The target is Cupin.

Target sequence: MNALTKQFRESIQKVEAGMKEMIAKGEIEDTLPDCTVKHYFTPIDEKYGCCTYAREMTIPKGTLIIGKIHRHEHLNIISKGKVSVSTEFGTKYLEAPCTFISEVGLKRAVIAVEDTIWTTIHLTKGNCEADLADIEEEVIAPSYEALTNNLIEGELL

Starting nanobody, numbered sequentially along its chain: QVQLVESGGGLVQAGGSLRLSCAASGYTSSIIQMGWYRQAPGKERELVAGIIVPFGSTYYADSVKGRFTISRDNAKNTVYLQMNSLKPEDTAVYYCAALVLTRRGKEYWGQGTQVTVSS

Folding the sequences together gives this model.
Amino acid sequence: MNALTKQFRESIQKVEAGMKEMIAKGEIEDTLPDCTVKHYFTPIDEKYGCCTYAREMTIPKGTLIIGKIHRHEHLNIISKGKVSVSTEFGTKYLEAPCTFISEVGLKRAVIAVEDTIWTTIHLTKGNCEADLADIEEEVIAPSYEALTNNLIEGELL
Amino acid sequence: QVQLVESGGGLVQAGGSLRLSCAASGYTSSIIQMGWYRQAPGKERELVAGIIVPFGSTYYADSVKGRFTISRDNAKNTVYLQMNSLKPEDTAVYYCAALVLTRRGKEYWGQGTQVTVSS
């Protein structure tokens, strides 16, 4: 892992922890409750044993979101708005409409420059809102280390 | 609580260069993003360049990539926009903006500085 990647991963985790502390102390507002999330599920496909799950998030202008680490590549659609997206590969400015694929293991810092609608699309074994906790465990890695444990030994260490 | 003051605008010939400055004062420790926007007469305000303070990473509008460079002096809370290879289409009022993480990501704007590129 190169020095720039290590530096970014340390910085984004510090920003996330710092935001949580500031929110707990009342120094800033937690703006995440102002974001709305809609969930859409197809039926389970009998052949493949999974469904298509879309998570549509509405993000008010000026919101900073520190995203979770995803275990799998997934589709992203920005259908409205403008965002800056910072990852270990740098910062991109994305304007709707755009569609792209996220790489495995990225943690993203997202700043909504305008009111934004961002949809992620996944293959999941759960297919209803009662399954969301299981879906999160399936799709989200709790840490960079947990992601490494799911890969062939010796490729990312 | 944050004041932004732009400077460095002016009249320049096509192909020339200018350097804009934006000095931030007040409660600057909570600034997480600074950027430059521009507005030409009859047009909407558009992004030019931005910098993400905690990461130091930069981003640019496609129309200015390779010609403009944003940078920041942390000690002075100042961002710069180096504008090279200027074109008449770059003529606009240039605004500095900062996003401050105090509440709902409050946004602050400078007064603007005029850049005019003659052919």

All structures and binding effects here are model predictions, and experiments might show something different.

Q: The binder's Leu101, in the CDR3 loop, rests against the target's Ile28 and Leu64. What happens on changing leucine 101 to tyrosine?

A: Predicted binding is weaker, so leucine stays. Tyr101 keeps both contacts and adds hydrogen bonds to the target's Thr31 and the backbone of Glu29. These gains do not explain the result, though fitting in a bulky ring may carry a cost.

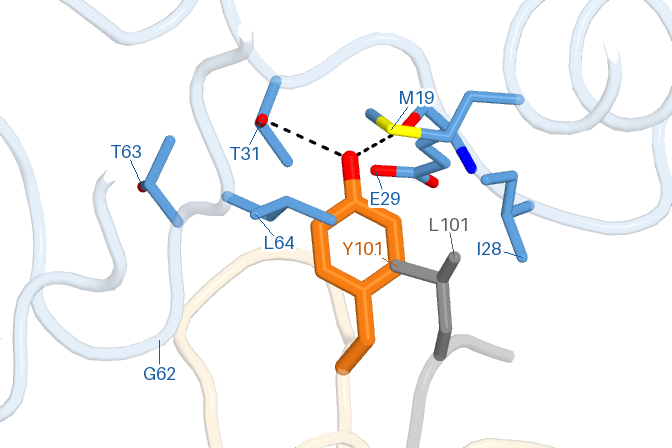
Leucine 101 to tyrosine, with the old side chain gray, the new one orange, and target residues including Ile28, Glu29, Thr31 and Leu64 blue. The close-ups each come from a single predicted structure, whose polar contacts are dashed; the discussion ignores those that don't recur across predictions.

Q: Gly56, in the binder's CDR2, has no lasting contact with the target. What does changing glycine 56 to aspartate do?

A: The variant is predicted to bind more tightly and becomes the best design so far. Asp56 makes no lasting contact either, but the binder's Ser57 and Arg103 gain hydrogen bonds to the target backbone at Thr91 and Glu29, respectively. Meanwhile, binder Gln33 loses its hydrogen bond to target Ser84, and binder Leu101 leaves target Leu64. Replacing a flexible glycine may help indirectly by steadying the loop.

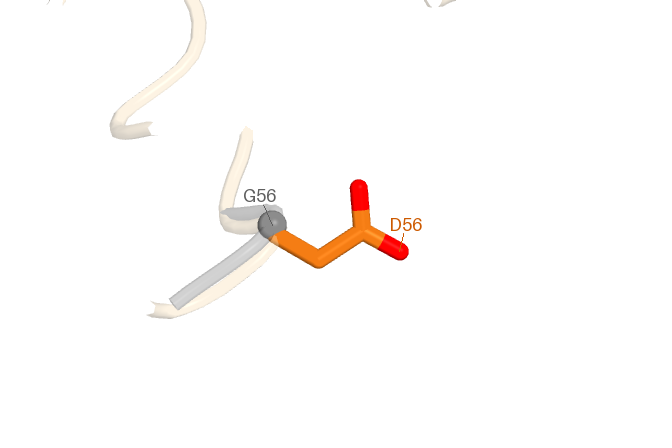
Glycine 56 to aspartate, with no target residue near enough to show.

Q: In CDR3, Arg104 lies against the target's Glu29 and forms a salt bridge with its Asp34. What follows from reversing the charge, arginine 104 to glutamate?

A: Predicted binding is much weaker, and the replacement is dropped. Glu104 finds no stable partner, and its neighbor Arg103 loses the backbone hydrogen bond to target Glu29. This acidic patch probably repels another negative charge.

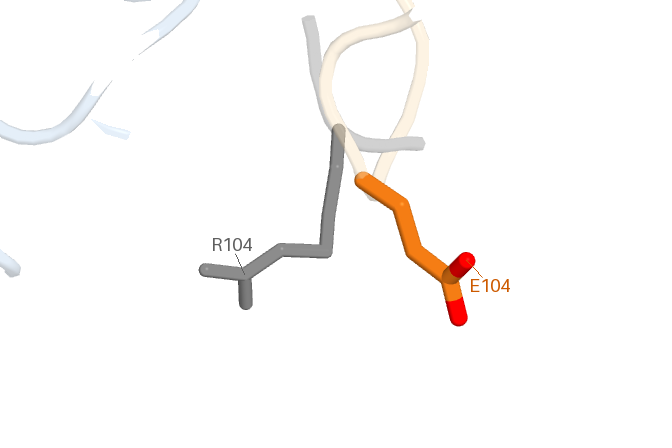
Arginine 104 to glutamate, with the old binder overlaid on the new pose and no target residue near enough to show.

Q: Ile52, in CDR2, touches the target's Thr91. How does the design respond to trimming isoleucine 52 to valine?

A: Predicted binding is stronger, and Val52 is carried forward. It still touches Thr91, while binder Gln33 regains its hydrogen bond to target Ser84 and binder Arg103 settles against target Glu29. Binder Leu99 loses contact with target Ile111. A slightly smaller hydrophobic side chain may let the surrounding residues seat better.

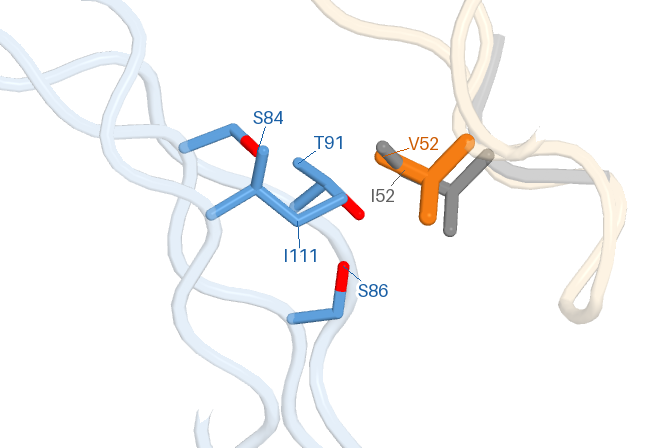
Isoleucine 52 to valine, beside the target's Ser84, Ser86, Thr91 and Ile111.

Q: Phe55, in CDR2, nestles between a target helix (Phe8, Ser11, Ile12, Val15) and the strand residues Ser86 and Ala109. The binder's Arg104 pairs with target Asp34. What comes of combining phenylalanine 55 to tyrosine with arginine 104 to isoleucine?

A: This variant is predicted to bind far more weakly, and neither replacement is kept. It cannot be placed reliably on the target, so its contacts are unknown. A hydroxyl in a largely nonpolar pocket and the loss of a positive charge could each contribute.

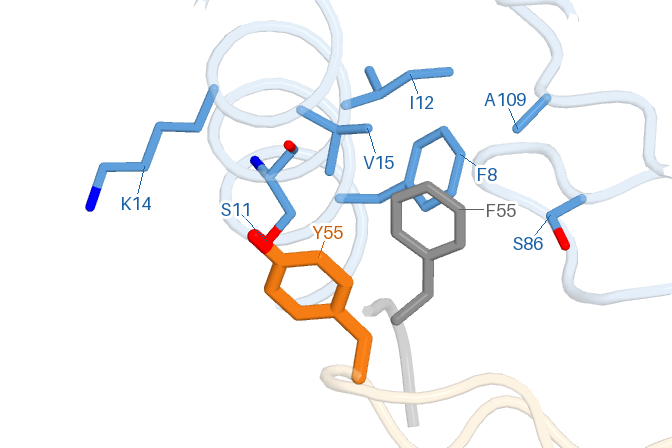
Phenylalanine 55 to tyrosine, overlaid on the earlier design's pose near the target's Phe8, Ile12 and Val15.

Q: Tyr59, in CDR2, lies across the target's strand residues Ser84, Thr91 and Tyr93. What is the effect of changing tyrosine 59 to glutamate?

A: Predicted binding is far weaker, so tyrosine remains. No dependable bound arrangement emerges. A broad aromatic ring probably covers this strand surface in a way that a flexible, charged side chain cannot.

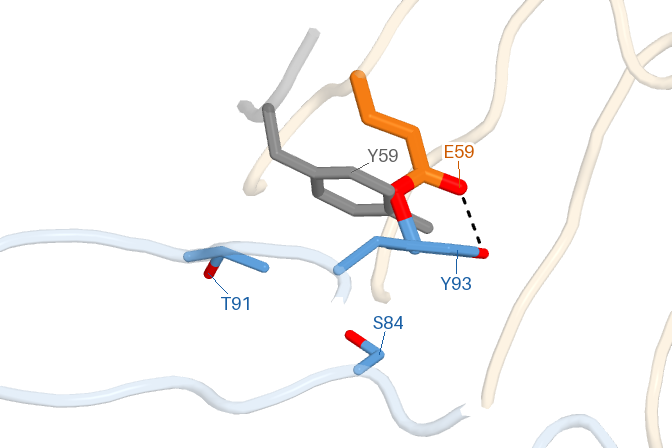
Tyrosine 59 to glutamate, with the target's Ser84, Thr91 and Tyr93.

Q: The binder's Val52 touches target Thr91, and Leu99 in CDR3 touches target Gly62. How does valine 52 to glutamate fare alongside leucine 99 to tryptophan?

A: The pair makes predicted binding much weaker and is set aside. The binder's position becomes uncertain. Burying a charge at 52 or crowding the interface at 99 could be responsible, but this variant cannot separate them.

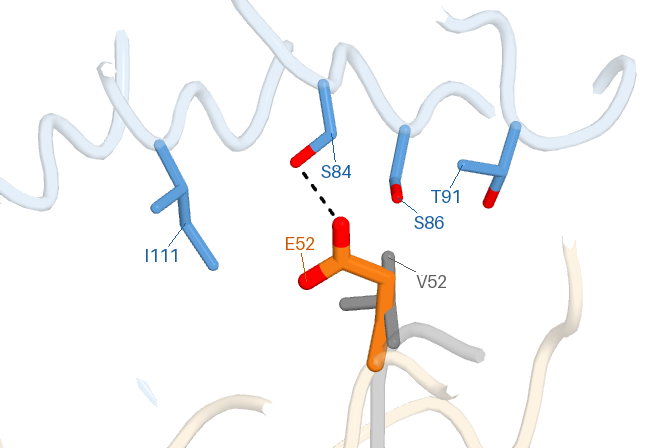
Valine 52 to glutamate, among the target's Ser84, Ser86, Thr91 and Ile111.

Q: The binder's Phe55 sits in the pocket that includes the target's Phe8, Ile12 and Val15. What does phenylalanine 55 to tyrosine do alone?

A: The variant is predicted to bind far more weakly and is discarded. Again there is no trustworthy placement, so the added hydroxyl is enough to do harm without any change at 104. The pocket may lack either room for it or a partner to replace the water it must shed.

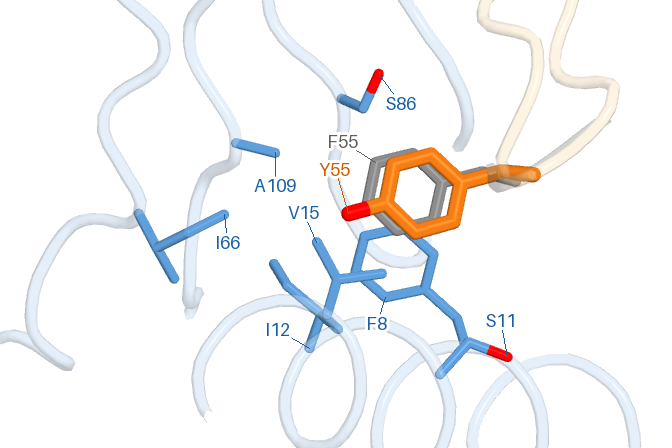
Phenylalanine 55 to tyrosine, with target residues including Phe8, Ile12, Val15 and Ile66.

Q: The same binder ring reaches from the target's helix to its Ser86 and Ala109. What about phenylalanine 55 to leucine?

A: Predicted binding is weaker, and Phe55 is retained. Leu55 holds on to only the target's Ser11 and Ile12. Binder Val52 shifts from target Thr91 to Ile111, and binder Ser57 loses its hydrogen bond to the Thr91 backbone. Leucine is suitably hydrophobic but seems too small to fill the pocket.

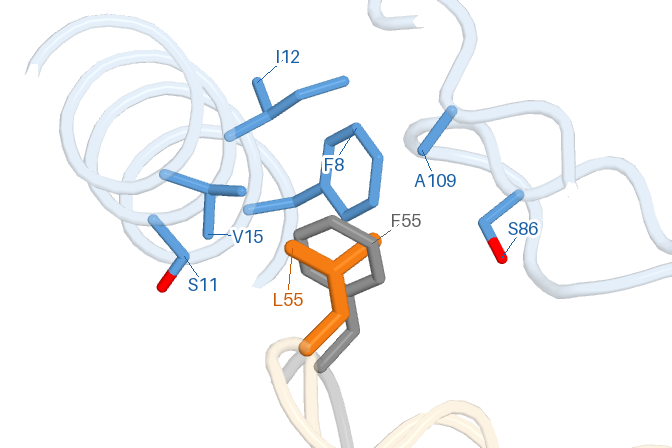
Phenylalanine 55 to leucine, near the target's Phe8, Ser11, Ile12 and Val15.

Q: Ile32, in CDR1, contacts the target's Leu64 and Ile111, while Ser57, in CDR2, hydrogen bonds to both the side chain and backbone of target Thr91. What happens with isoleucine 32 to valine plus serine 57 to arginine?

A: Much weaker predicted binding leaves the best design so far unchanged. Val32 only grazes Leu64. Arg57 gives up the Thr91 bonds, leans on the target's Phe8 and Gly90, and hydrogen bonds to its backbone at Thr87 and Gly90. Binder Val52 also loses Thr91. The new contacts apparently cannot repay the losses, though either replacement could be to blame.

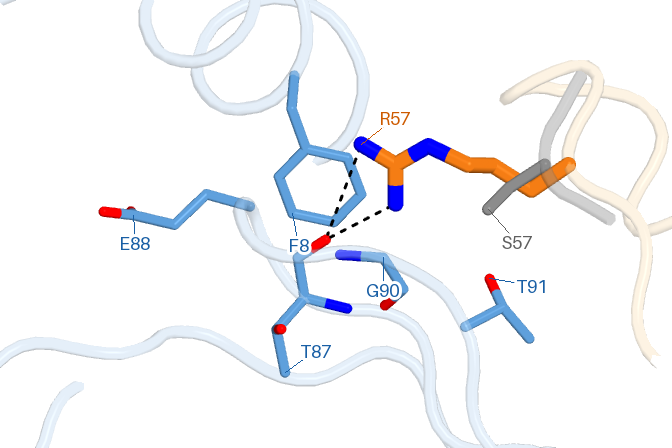
Serine 57 to arginine, with the target's Phe8, Thr87, Gly90 and Thr91.

Q: In CDR3, Arg104 forms a salt bridge with target Asp34, and Glu107 forms one with target Lys61. What is the result of arginine 104 to lysine together with glutamate 107 to tyrosine?

A: The variant is predicted to bind more tightly, and both replacements join the best design so far. Lys104 forms salt bridges with the target's Glu29 and Asp34. Tyr107 trades the old charge pair for packing against the target's Lys61, Gly62 and Val113. Binder Leu99 regains target Ile111, while binder Arg103 loses its packing against Glu29. Better charge pairing and broader surface coverage are both plausible reasons, and neither replacement is tested alone.

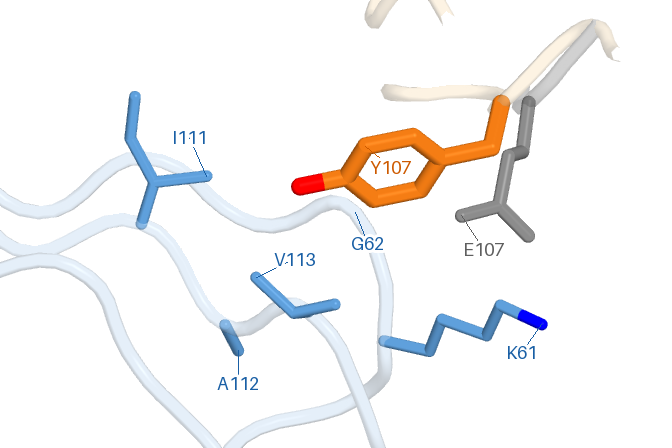
Glutamate 107 to tyrosine, beside the target's Lys61, Gly62 and Val113.

Q: The binder's Leu101 now rests on target Leu64. How does changing leucine 101 to proline turn out?

A: Predicted binding is far weaker, so leucine is kept. Pro101 merely brushes the target's Ile28, Glu29, Gly62 and Leu64, and binder Tyr107 loses Gly62. Proline has less reach and restricts the backbone, which may reshape CDR3.

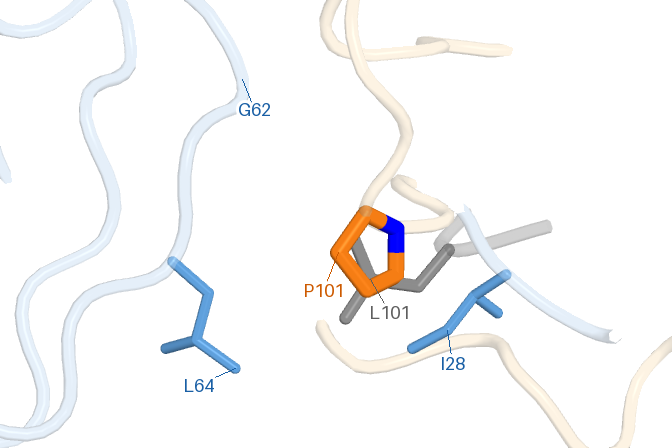
Leucine 101 to proline, with the target's Ile28, Gly62 and Leu64.

Q: In CDR3, Thr102 skims the target's Glu27 and Ile28, and Gly105 skims its Lys61 and Gly62. What do threonine 102 to valine and glycine 105 to leucine do together?

A: The variant is predicted to bind more weakly and is not carried forward. Val102 stays at the fringe, while Leu105 settles onto the target's Gly62, Thr63 and Leu64. However, the binder's Ile32 loses Leu64, and its Leu99 and Tyr107 lose Gly62. The new leucine may displace residues already using that surface, although an effect of Val102 cannot be excluded.

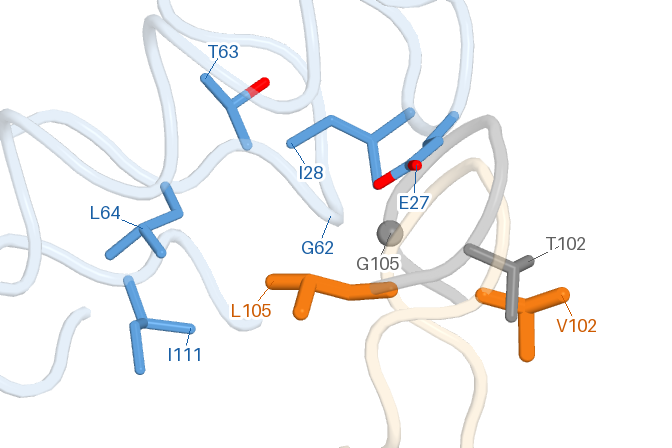
Glycine 105 to leucine and threonine 102 to valine, near the target's Glu27, Ile28, Gly62, Thr63 and Leu64.

Q: With the binder's Leu101 still against target Leu64, what comes of leucine 101 to phenylalanine?

A: Predicted binding is weaker, and Leu101 stays. The ring reaches the target's Met19, Ile28 and Thr31 as well as Leu64, while binder Tyr107 loses target Gly62. As with tyrosine, extra contacts bring no benefit, which suggests that an aromatic ring fits this spot less comfortably than leucine.

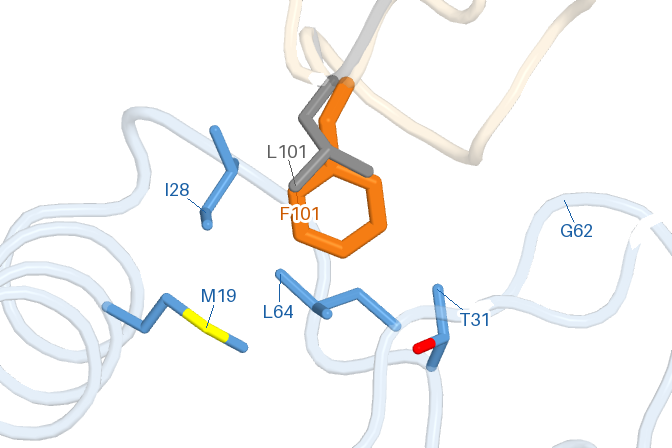
Leucine 101 to phenylalanine, among the target's Met19, Ile28, Thr31 and Leu64.

Q: The binder's Phe55 lies against target residues including Phe8, Ile12, Val15 and Ala109. What follows from phenylalanine 55 to arginine?

A: The variant is predicted to bind much more weakly and is dropped. It has no well-defined position on the target. Burying a charged group among these nonpolar side chains is probably too costly.

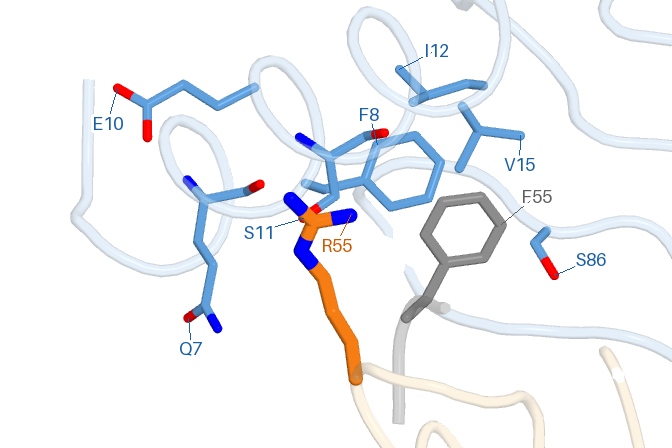
Phenylalanine 55 to arginine, overlaid on the earlier design's pose near the target's Phe8, Ser11, Ile12 and Val15.

Q: The binder's Ser57 hydrogen bonds to the backbone and side chain of target Thr91, and its Thr102 lightly touches target Glu27 and Ile28. How does serine 57 to threonine fare with threonine 102 to glycine?

A: Predicted binding is far weaker, so neither is adopted. Thr57 keeps the bond to the Thr91 side chain but loses the one to its backbone. Gly102 makes only glancing contact with the target's Thr31 and Gly62, and binder Arg103 now rests on Thr31. The added methyl at 57 may disturb the bonding geometry, or glycine may loosen CDR3.

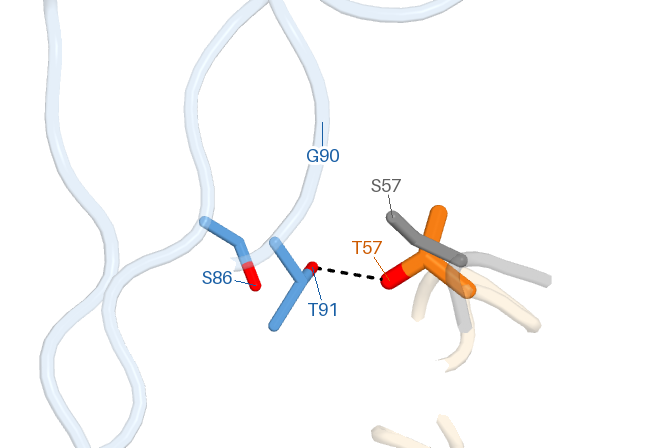
Serine 57 to threonine, beside the target's Ser86, Gly90 and Thr91.

Q: In CDR2, Phe55 fills the pocket by the target's helix and Ser57 bonds to target Thr91. What happens when phenylalanine 55 to leucine accompanies serine 57 to arginine?

A: Together they make predicted binding much weaker, and the best design so far stands. Leu55 touches the target's Phe8, Ser11 and Ile12 but misses the rest of the pocket. Arg57 again swaps Thr91 for the target's Phe8, Thr87 and Gly90, and binder Gln33 loses its bond to target Ser84. The drop exceeds that for Leu55 alone, hinting that Arg57 adds harm, though that comparison used an earlier design.

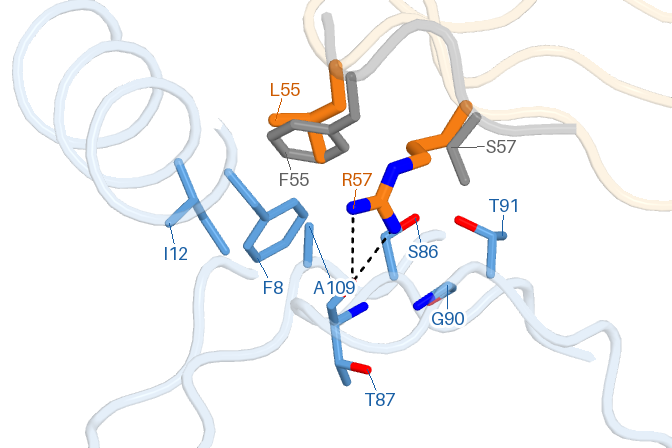
Phenylalanine 55 to leucine and serine 57 to arginine, with the target's Phe8, Ile12, Thr87, Gly90 and Thr91.

Q: The binder's Val52 now makes only light contact with the target's Ser84, Ser86, Thr91 and Ile111. What does valine 52 to serine do?

A: Predicted binding is far weaker, and valine remains. The variant cannot be reliably positioned on the target. Such light contacts do not explain so large a loss, but valine may exclude water or support the shape of CDR2 in a way that small, polar serine cannot.

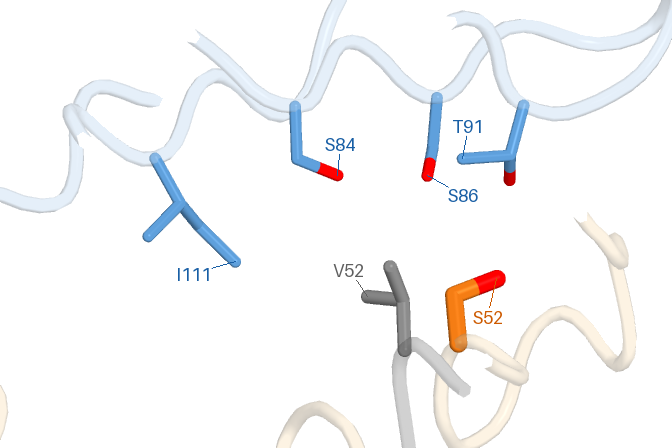
Valine 52 to serine, near the target's Ser84, Ser86, Thr91 and Ile111.

The best design overall combines isoleucine 52 to valine, glycine 56 to aspartate, arginine 104 to lysine and glutamate 107 to tyrosine. It is predicted to bind far more tightly than the starting nanobody, with a confidently modelled interface.

Final sequence: QVQLVESGGGLVQAGGSLRLSCAASGYTSSIIQMGWYRQAPGKERELVAGIVVPFDSTYYADSVKGRFTISRDNAKNTVYLQMNSLKPEDTAVYYCAALVLTRKGKYYWGQGTQVTVSS

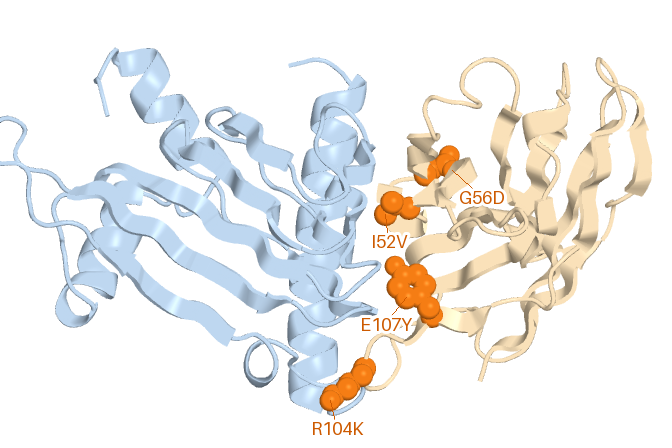
The whole final complex, with the target pale blue, the binder pale orange, and side chains that differ from the start as orange spheres.

For this target, the predictions favor a closely fitted CDR2. Phe55 fills the pocket between the target's helix and strands, where leucine does worse and tyrosine and arginine do far worse. Nearby, the binder does best with a compact hydrophobic valine at 52, aspartate over glycine at 56, and an aromatic Tyr59 across the target's Ser84, Thr91 and Tyr93. A small serine at 57, bonded to target Thr91, also appears preferred, although it is only ever replaced alongside another residue.

In CDR3, the predictions favor leucine at 101 against target Leu64 and a positive charge at 104 facing target Glu29 and Asp34. The best combination tried pairs Lys104 with Tyr107, whose ring covers the target's Lys61, Gly62 and Val113. The binder's Ile32, Gln33, Leu47, Pro54, Leu99 and Arg103 complete the interface.

The changes to avoid, by these predictions, are polar or charged groups at binder positions 52 and 55, glutamate at 59 or 104, and proline or aromatic rings at 101. Added bulk deserves caution even when it makes new contacts, since it can cost neighboring residues theirs.